An arginine on one helix of the target, met by both an aspartate and a tryptophan of the starting antibody, marks this binding site. The target is coenzyme PQQ synthesis protein D (PqqD) from Sanguibacter keddieii, and the binder is an antibody Fv. Every structure here is predicted, and every outcome is computed from those models, not measured.

Target sequence: MKYILSDSVAMTRTDYGYVILDTRKSKYFQVNAVAGEMLKLLASGRCVSDVAQSVADTYDIPGTRVLRDLEALISEALGACIIEQVSE

Starting design: VH: EVKLVESGGGLVKPGGSLKLSCAASGFTLSSYAMSWVRQTPEKRLEWVVSIGLQGWTDYLDSVKGRFTVSRDNARNILYLQMTSLRSEDTAMYFCAREGFDFSTLTYYLDVWGAGTSVTVSS VL: DVLMTQTPLSLPVSLGDQASISCRSSQTVQDSNGDSYLDWFLQKPGQSPKLLIYKVSNRFSGVPDRFSGSGSGTDFTLKISRVEAEDLGVYYCFQDWNVPLTFGGGTKLEIK

Here is the predicted structure of the unmutated complex.
């Protein structure tokens, strides 16, 4: 299962995470570093399992926690139109 | 009003089975991770199982293979199937909703039911 | 498994007093960014637990500002600046960093 950033969305790194701008809706989202990295890796075309492994390794987070966080983050990001699911 | 109502508890002998139900109202069950938490007669709280949006589950080791969490999203009901019940499973069983804030990856058990009592006794 | 130890087991107070409850985890519940995954619940007599504080110091919706949480890593504190009658009950800390998710043994806040 793969995802991409919505066409209207841009992400910018900040000192404590990322700012996500939806230019079509004129909305800002602030996310922490881990959440932003998850979104960035998803948007680079990596599959969910590869994103989970990379985040777990980088941030020293238990694998079960990363999978739960990623599942929940994908659901919220889809609902907020930050990401879109790519048909395969 | 967001609400959770548990049912299906009762008195059962060791080795027996019960199926608990948790009826959700005021929100869509499929939009949330859910947990079962039990409270022993000694008032200790013990997490039992969580179920995620995509069906991922984690169980307390002592209930693995004996308990199965499931949900019927069309009926907005969460279930806990309990088998091979033991005296140490005696508790008040609560279902709880896991709120999530994706900006900080923060979970919180924000809505609890009133619980349903399970007694496992000879 | 992460063992959560609360002290004291019972905390008698007069109304209007400050109360302080401690929770210690047997291992860190903190991620590499310094965020600790520690929550506080209040269970009033005859009721289910209710969320007070999540992620150490964030008050849940509707929780009065006389409740505050602090700490990091393995050592956490819940403070109530002026205890009211509605604050009486059993307080539990809870960690959701590692499976199995675990609660502290509880601290009963009661009138002297």
């Amino acid at each position: 299962m793969k995802y991409i950033l919505s066409d209207s969305v841009a992400m910018t790194r900040t000192d404590y995470g990322y700012v996500i701008l939806d230019t079509r809706k004129s909305k800002y989202f602030q996310v922490n570093a881990v959440a932003g990295e998850m979104l960035k890796l998803l948007a680079s075309g990596r599959c969910v399992s590869d994103v989970a492994q990379s985040v777990a390794d980088t941030y020293d987070i238990p694998g079960t926690r990363v999978l739960r966080d990623l599942e929940a983050l994908i659901s919220e990001a889809l609902g907020a139109c930050i990401i879109e699911q790519v048909s395969e | 009003e967001v609400k959770l109502v548990e049912s299906g508890g009762g008195l059962v002998k060791p080795g027996g089975s019960l199926k608990l139900s948790c009826a959700a109202s005021g929100f869509t069950l499929s939009s949330y991770a859910m947990s079962w938490v039990r409270q022993t007669p000694e008032k200790r709280l013990e997490w039992v199982v969580s179920i995620g949006l995509q069906g991922w589950t984690d169980y307390l080791d002592s209930v693995k293979g004996r308990f199965t969490v499931s949900r019927d999203n069309a009926r907005n009901i969460l279930y806990l199937q309990m088998t091979s019940l033991r005296s140490e499973d005696t508790a008040m069983y609560f279902c709880a909703r896991e709120g999530f804030d994706f900006s900080t990856l923060t979970y919180y058990l924000d809505v609890w039911g009133a619980g349903t009592s399970v007694t496992v006794s000879s | 498994d992460v063992l959560m130890t609360q002290t004291p087991l019972s905390l008698p107070v007069s109304l209007g007093d400050q109360a302080s409850i401690s929770c210690r985890s047997s291992q860190t519940v903190q991620d590499s960014n310094g965020d600790s995954y520690l929550d506080w619940f209040l269970q009033k007599p005859g009721q289910s637990p209710k969320l007070l504080i999540y992620k150490v110091s964030n008050r849940f919706s509707g929780v009065p500002d006389r409740f505050s949480g602090s700490g990091s890593g393995t050592d956490f504190t819940l403070k109530i600046s002026r205890v009211e009658a509605e604050d009486l009950g059993v307080y539990y800390c809870f960690q959701d960093w590692n499976v199995p998710l675990t609660f502290g043994g509880g601290t009963k806040l009661e009138i002297k």

Antibody residues carry HC (heavy chain) or LC (light chain), and unprefixed residues belong to the target. Numbering is sequential along each chain. Each round mutates the reference, the best design so far.

Round 1. HC Phe100 and HC Phe102 lie against Glu76 and nearby hydrophobic residues, HC Tyr107 hydrogen-bonds to Arg68 and Asp69, and HC Gly55 grazes Glu71. What follows from HC Gly55→Trp/Phe100→Leu/Phe102→Tyr/Tyr107→Glu?

Prediction: The set is computed to be strongly unfavorable, with no reliable pose. Placing glutamate beside Asp69 may contribute, but no mutation is isolated.

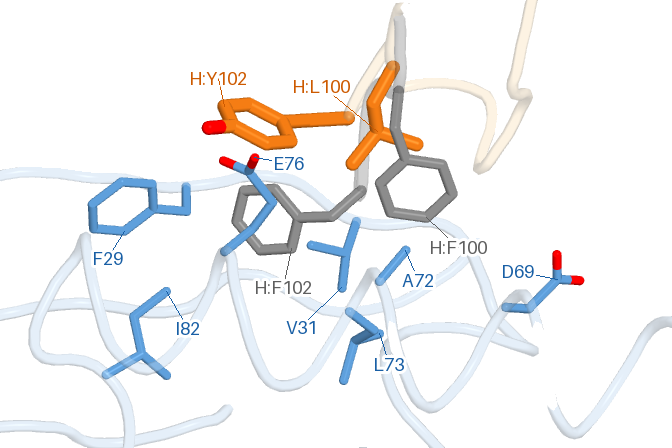
HC Phe102→Tyr/Phe100→Leu overlaid on the reference pose, with old side chains gray, new ones orange, and target residues including Leu73 and Glu76 blue. Throughout, dashed lines are the polar contacts of just the one model drawn; the discussion ignores those that don't recur across predictions.

Round 2. LC Asp31 has no persistent contact. Does LC Asp31→Asn matter?

Prediction: Computed stability is essentially unchanged, and the reference stays. The neutral amide reaches Ile61 without evident benefit.

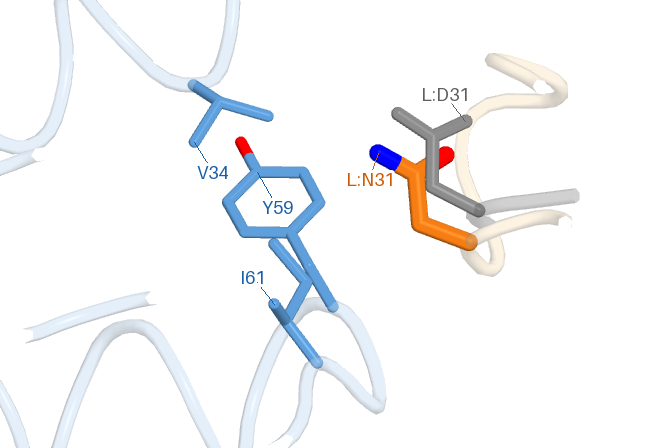
LC Asp31→Asn with Val34, Tyr59 and Ile61.

Round 3. LC Trp97 rests on Pro62 and Arg65. How does LC Trp97→Phe fare?

Prediction: It is predicted to stabilize the complex and becomes the reference. Phenylalanine contacts Ile61 and Pro62, suggesting that the smaller ring suits this nonpolar patch of loop.

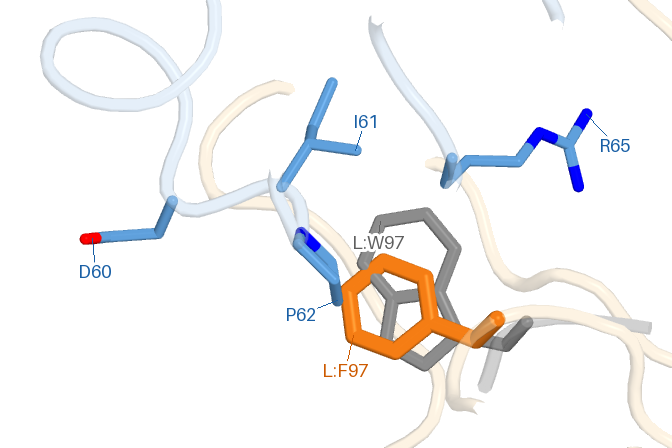
LC Trp97→Phe beside Ile61, Pro62 and Arg65.

Round 4. HC Tyr107 covers Arg68, Asp69 and Ala72 and hydrogen-bonds to the Arg68 backbone, while LC Asn98 brushes Pro62. What about HC Tyr107→Phe/LC Asn98→Asp?

Prediction: The pair is computed to be favorable and is carried forward. The ring keeps its packing without the hydrogen bond, and LC Asp98 settles against Pro62. The hydroxyl seems dispensable, though either mutation could supply the gain.

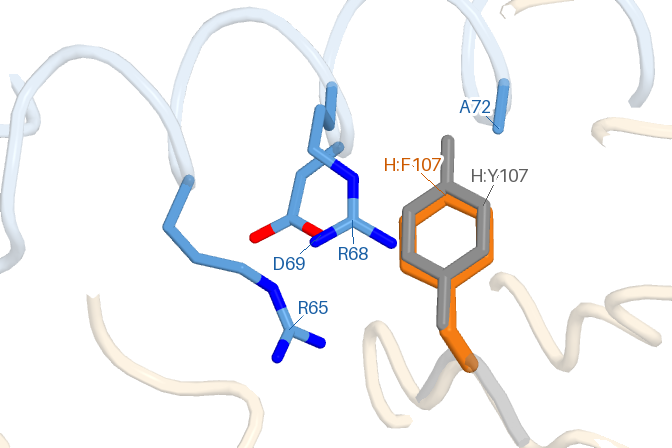
HC Tyr107→Phe with Arg68, Asp69 and Ala72.

Round 5. HC Gly52 skims Glu71, HC Phe100 and HC Phe102 share Leu73 and Glu76, and LC Phe97 meets Ile61 and Pro62. What does HC Gly52→Ala/Phe100→Tyr/Phe102→Val with LC Phe97→Asp do?

Prediction: Severe destabilization is predicted, and the pose is uncertain. Lost aromatic packing and a charge facing nonpolar residues are plausible causes.

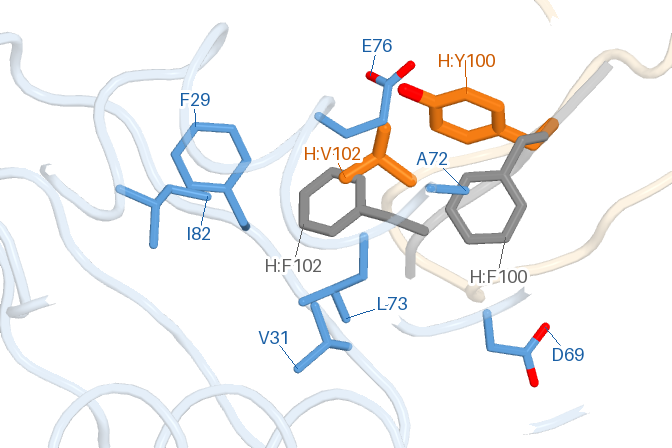
HC Phe102→Val/Phe100→Tyr overlaid on the reference pose near Val31, Leu73 and Glu76.

Round 6. LC Asp96 holds Arg65 through a salt bridge and a backbone hydrogen bond. What comes of LC Asp96→Trp?

Prediction: The swap is computed to be neutral and is not kept. Tryptophan retains the backbone bond and lies against Arg65. That packing, plus a salt bridge from HC Asp58 to Arg68, may offset the lost charge pair.

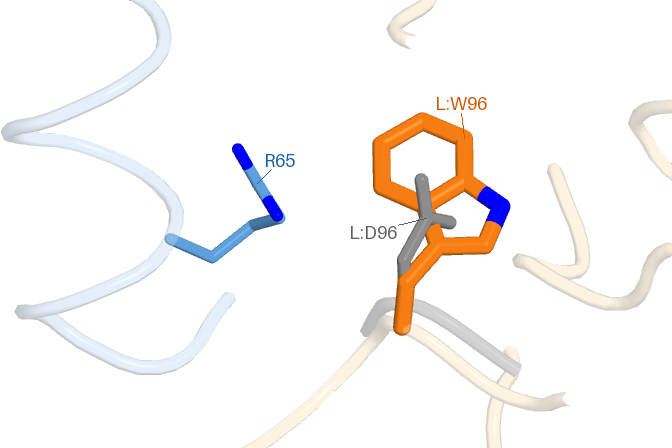
LC Asp96→Trp next to Arg65.

Round 7. HC Phe107 covers Arg68, Asp69 and Ala72, LC Asp31 and LC Phe97 touch Ile61, and LC Leu101 grazes Arg68. How does HC Phe107→His with LC Asp31→Glu/Phe97→Thr/Leu101→Ala compare?

Prediction: Modelled stability stays level, so the reference stands. Packing thins, but histidine hydrogen-bonds to Asp69 and LC Asp96 forms a salt bridge with Arg68, perhaps compensating.

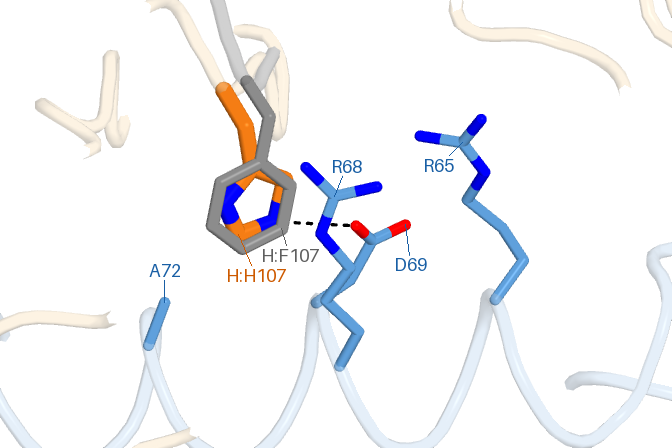
HC Phe107→His with Arg68, Asp69 and Ala72.

Round 8. LC Ser32 hydrogen-bonds to the backbone of Thr58 and Tyr59, LC Tyr37 meets Arg65, LC Phe97 covers Ile61 and Pro62, and LC Leu101 skims Arg68. What results from LC Ser32→Asn/Tyr37→Gly/Phe97→Leu/Leu101→Thr?

Prediction: These mutations are predicted to destabilize the complex greatly, leaving no dependable pose. The light chain may lose its hold on the loop and Arg65.

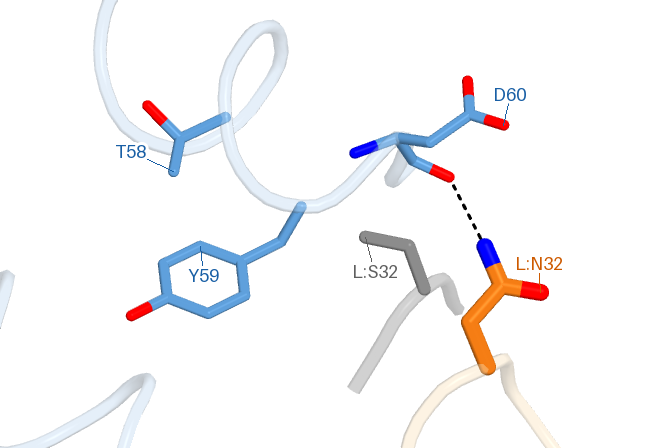
LC Ser32→Asn by Thr58, Tyr59 and Asp60.

Round 9. HC Leu105 nestles among Val34, Ala35, Met38, Asp69 and Leu73. HC Phe102 touches Val31, LC Ser32 bonds to Tyr59, and LC Asp96 pairs with Arg65. What about HC Phe102→Ser/Leu105→Asp with LC Ser32→Val/Asp96→Tyr?

Prediction: The computed result is highly unfavorable, and no trustworthy pose emerges. One likely cost is burying a carboxylate in a largely nonpolar pocket beside Asp69.

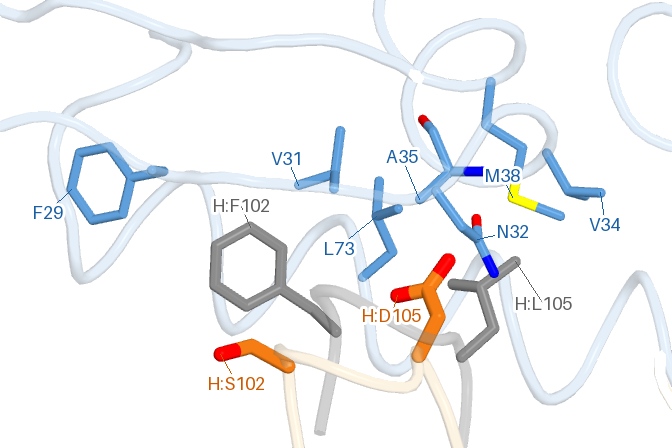
HC Leu105→Asp/Phe102→Ser overlaid on the reference pose near Val31, Met38 and Leu73.

Round 10. HC Leu105 occupies that pocket, and LC Leu101 only brushes Arg68. What happens with HC Leu105→Tyr/LC Leu101→Glu?

Prediction: A large destabilization is predicted. Tyrosine hydrogen-bonds to Asp69 and glutamate pairs with Arg68, but HC Ser103 and HC Thr104 lose their backbone bonds to Asn32. The bulky ring may displace the heavy-chain loop.

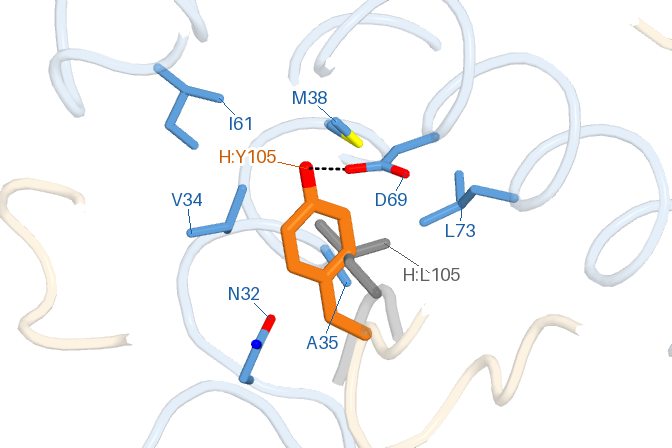
HC Leu105→Tyr among Asn32, Met38, Asp69 and Leu73.

Round 11. HC Leu105 spans the pocket from Val34 to Leu73. What does HC Leu105→Met do alone?

Prediction: It is computed to be strongly unfavorable. Methionine keeps most contacts, trading Val34 for Asn32, and LC Asn33 also leaves Val34. These shifts hardly explain so large a penalty, though leucine's branched shape may matter.

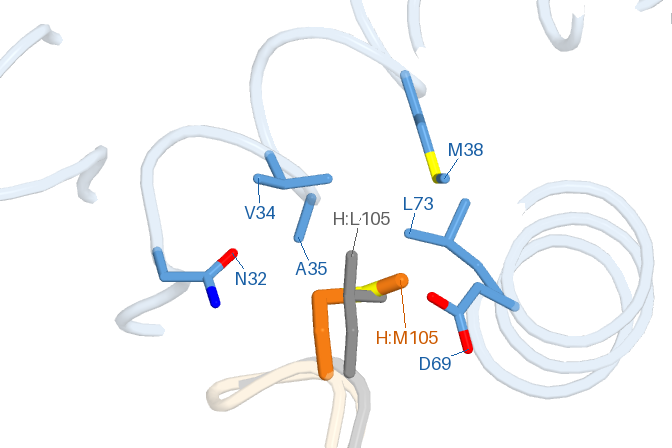
HC Leu105→Met among Asn32, Val34, Met38 and Leu73.

Round 12. HC Gln54 contacts Glu71, HC Thr104 bonds to Asn32, HC Leu105 fills the pocket, and LC Phe97 covers Ile61 and Pro62. How does HC Gln54→Asp/Thr104→Asn/Leu105→Gln with LC Phe97→Glu fare?

Prediction: The combination is predicted to destabilize the complex sharply. HC Asp54 sits near the like-charged Glu71, HC Gln105 misses Met38 and Leu73, and the backbone bonds to Asn32 disappear. Each could contribute.

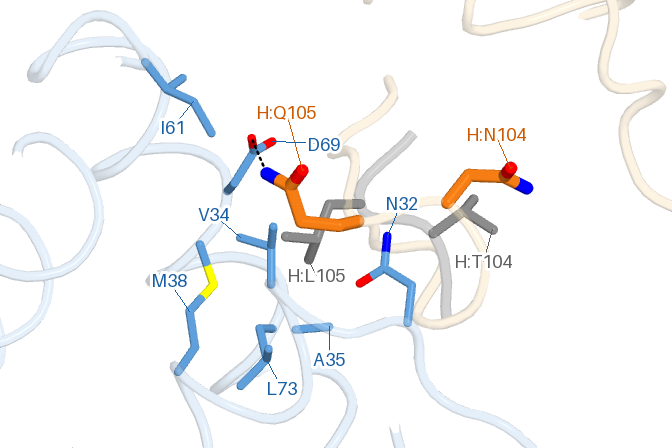
HC Leu105→Gln/Thr104→Asn with Asn32, Val34 and Ala35.

Round 13. HC Asp58 makes glancing contact with Thr64. What is the effect of HC Asp58→Ser?

Prediction: No appreciable change is computed, and the reference remains. Serine finds no lasting partner, suggesting that this position contributes little.

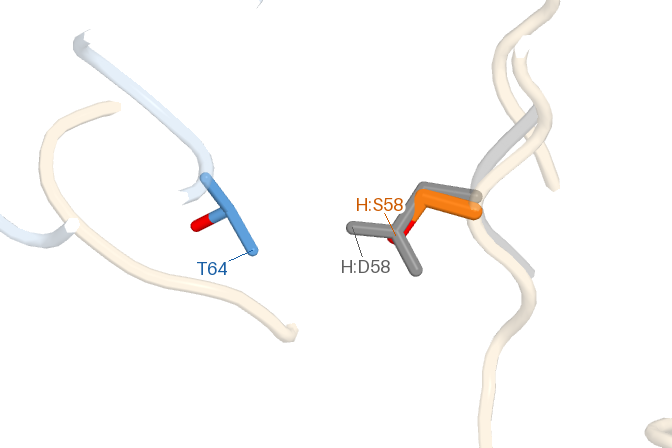
HC Asp58→Ser near Thr64.

Round 14. HC Leu53 lies on Glu71, and HC Phe100 on Ala72, Leu73 and Glu76. What follows from HC Leu53→Trp/Phe100→Glu?

Prediction: Together they are computed to be very unfavorable. Tryptophan packs against Ser75, while glutamate gives up Leu73 and sits close to Glu76, where repulsion is likely.

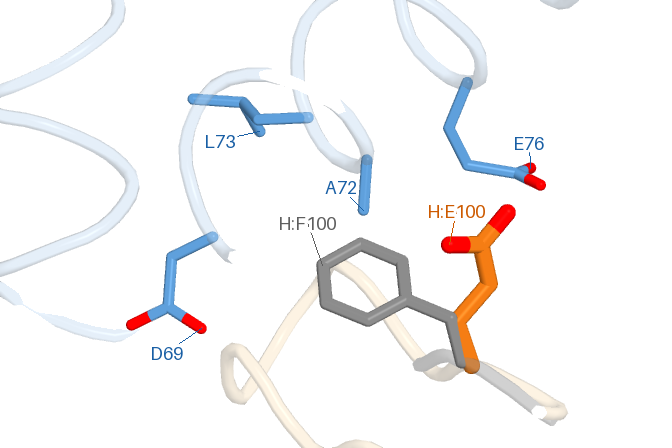
HC Phe100→Glu with Ala72, Leu73 and Glu76.

Round 15. HC Phe102 touches Val31, Leu73, Glu76 and Ile82, and HC Leu105 sits in its pocket. What comes of HC Phe102→Gly/Leu105→Phe?

Prediction: The complex is predicted to be greatly destabilized. Glycine merely grazes Gln30, and although the new ring occupies the pocket, HC Phe100 loses Ala72 and Leu73. Removing one ring and adding another probably distorts the loop.

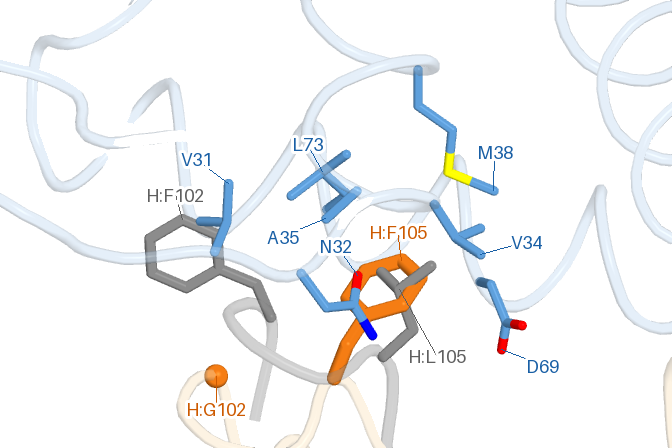
HC Leu105→Phe/Phe102→Gly with Val31, Asn32, Met38 and Leu73.

Round 16. HC Phe102 reaches from Val31 to Ile82. How does HC Phe102→Tyr behave by itself?

Prediction: Its computed effect is negligible, and it is not adopted. Tyrosine loses Ile82 but keeps Val31, Leu73 and Glu76, so an added hydroxyl appears tolerable.

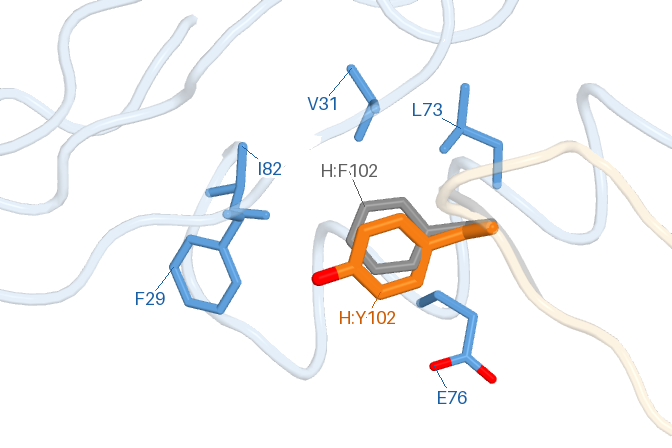
HC Phe102→Tyr with Val31, Leu73, Glu76 and Ile82.

Round 17. HC Leu53 and HC Gln54 both contact Glu71, HC Asp101 has no regular partner, and LC Asp31 touches Ile61. What does HC Leu53→Gln/Gln54→Leu/Asp101→Ile with LC Asp31→Asn do?

Prediction: This set is predicted to stabilize the complex and becomes the reference. HC Gln53 meets Ala72 and Ser75, HC Leu54 spreads over Glu71, Ile74 and Ser75, and HC Gly55 and HC Trp56 gain backbone bonds to Glu71. HC Ile101 stays free, and LC Asn31 keeps Ile61. Broader helix coverage and less negative charge near an acidic surface may both help, but the credit cannot be divided.

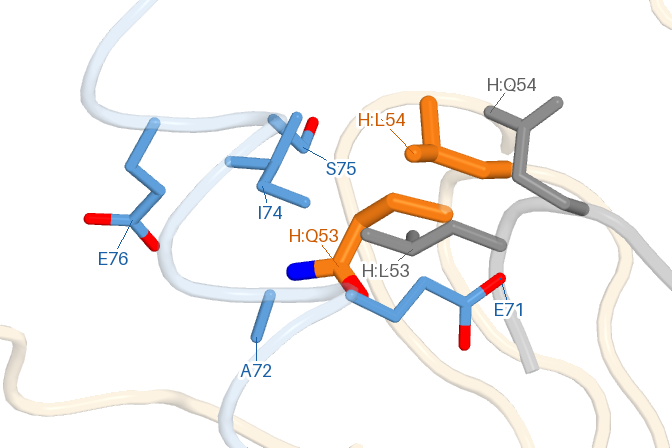
HC Leu53→Gln/Gln54→Leu along Glu71, Ala72, Ile74 and Ser75.

Round 18. LC Val99 rests on Thr64. What results from LC Val99→Ala?

Prediction: Predicted stability barely moves, and valine stays. Alanine scarcely reaches Thr64, suggesting that this contact is peripheral.

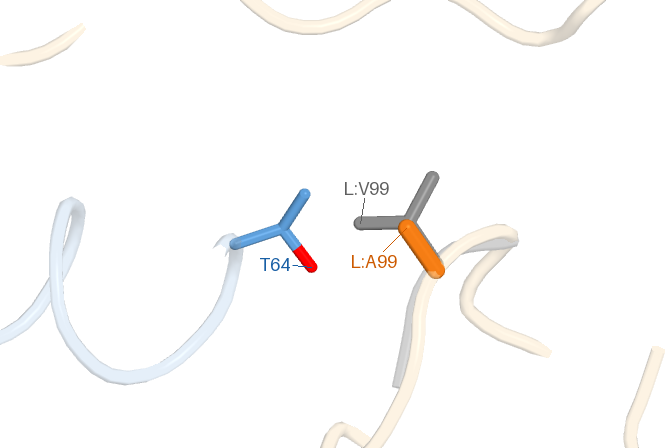
LC Val99→Ala beside Thr64.

The best design comes from round 17, includes the mutations of rounds 3 and 4, and is computed to be far more favorable than the start.

Final design: VH: EVKLVESGGGLVKPGGSLKLSCAASGFTLSSYAMSWVRQTPEKRLEWVVSIGQLGWTDYLDSVKGRFTVSRDNARNILYLQMTSLRSEDTAMYFCAREGFIFSTLTFYLDVWGAGTSVTVSS VL: DVLMTQTPLSLPVSLGDQASISCRSSQTVQNSNGDSYLDWFLQKPGQSPKLLIYKVSNRFSGVPDRFSGSGSGTDFTLKISRVEAEDLGVYYCFQDFDVPLTFGGGTKLEIK

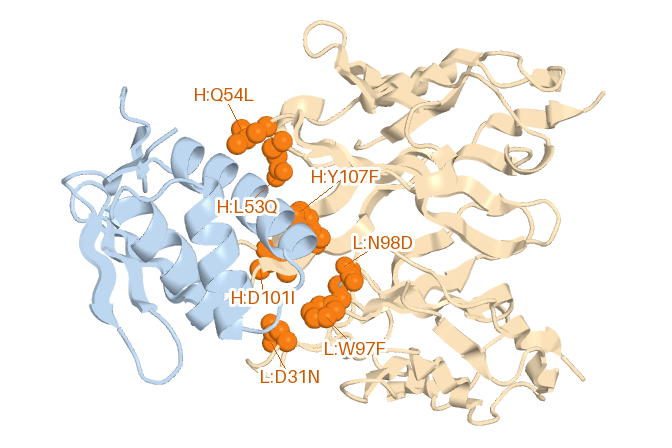
The whole final complex, with the target pale blue, the binder pale orange, and side chains that differ from the start as orange spheres.

The predictions favor a hydrophobic third heavy-chain loop, with leucine at HC 105 against Val34, Ala35 and Met38, and aromatic rings at HC 100 and HC 102 over Leu73 and Glu76. Tyrosine also serves at HC 102. The favored design adds phenylalanine at HC 107, leucine at HC 54 along the helix, and backbone hydrogen bonds to Glu71 and Asn32. On the light chain, phenylalanine is preferred to tryptophan at LC 97, LC Ser32 bonds to the target's backbone at Tyr59, and LC 96 can meet Arg65 by either charge or packing.

The models argue against replacing HC Leu105, even with methionine. Less directly, since these changes come only in combinations, they disfavor removing the ring at HC 102 and placing acids at HC 54, 100, 105 or 107, close to Asp69, Glu71 and Glu76.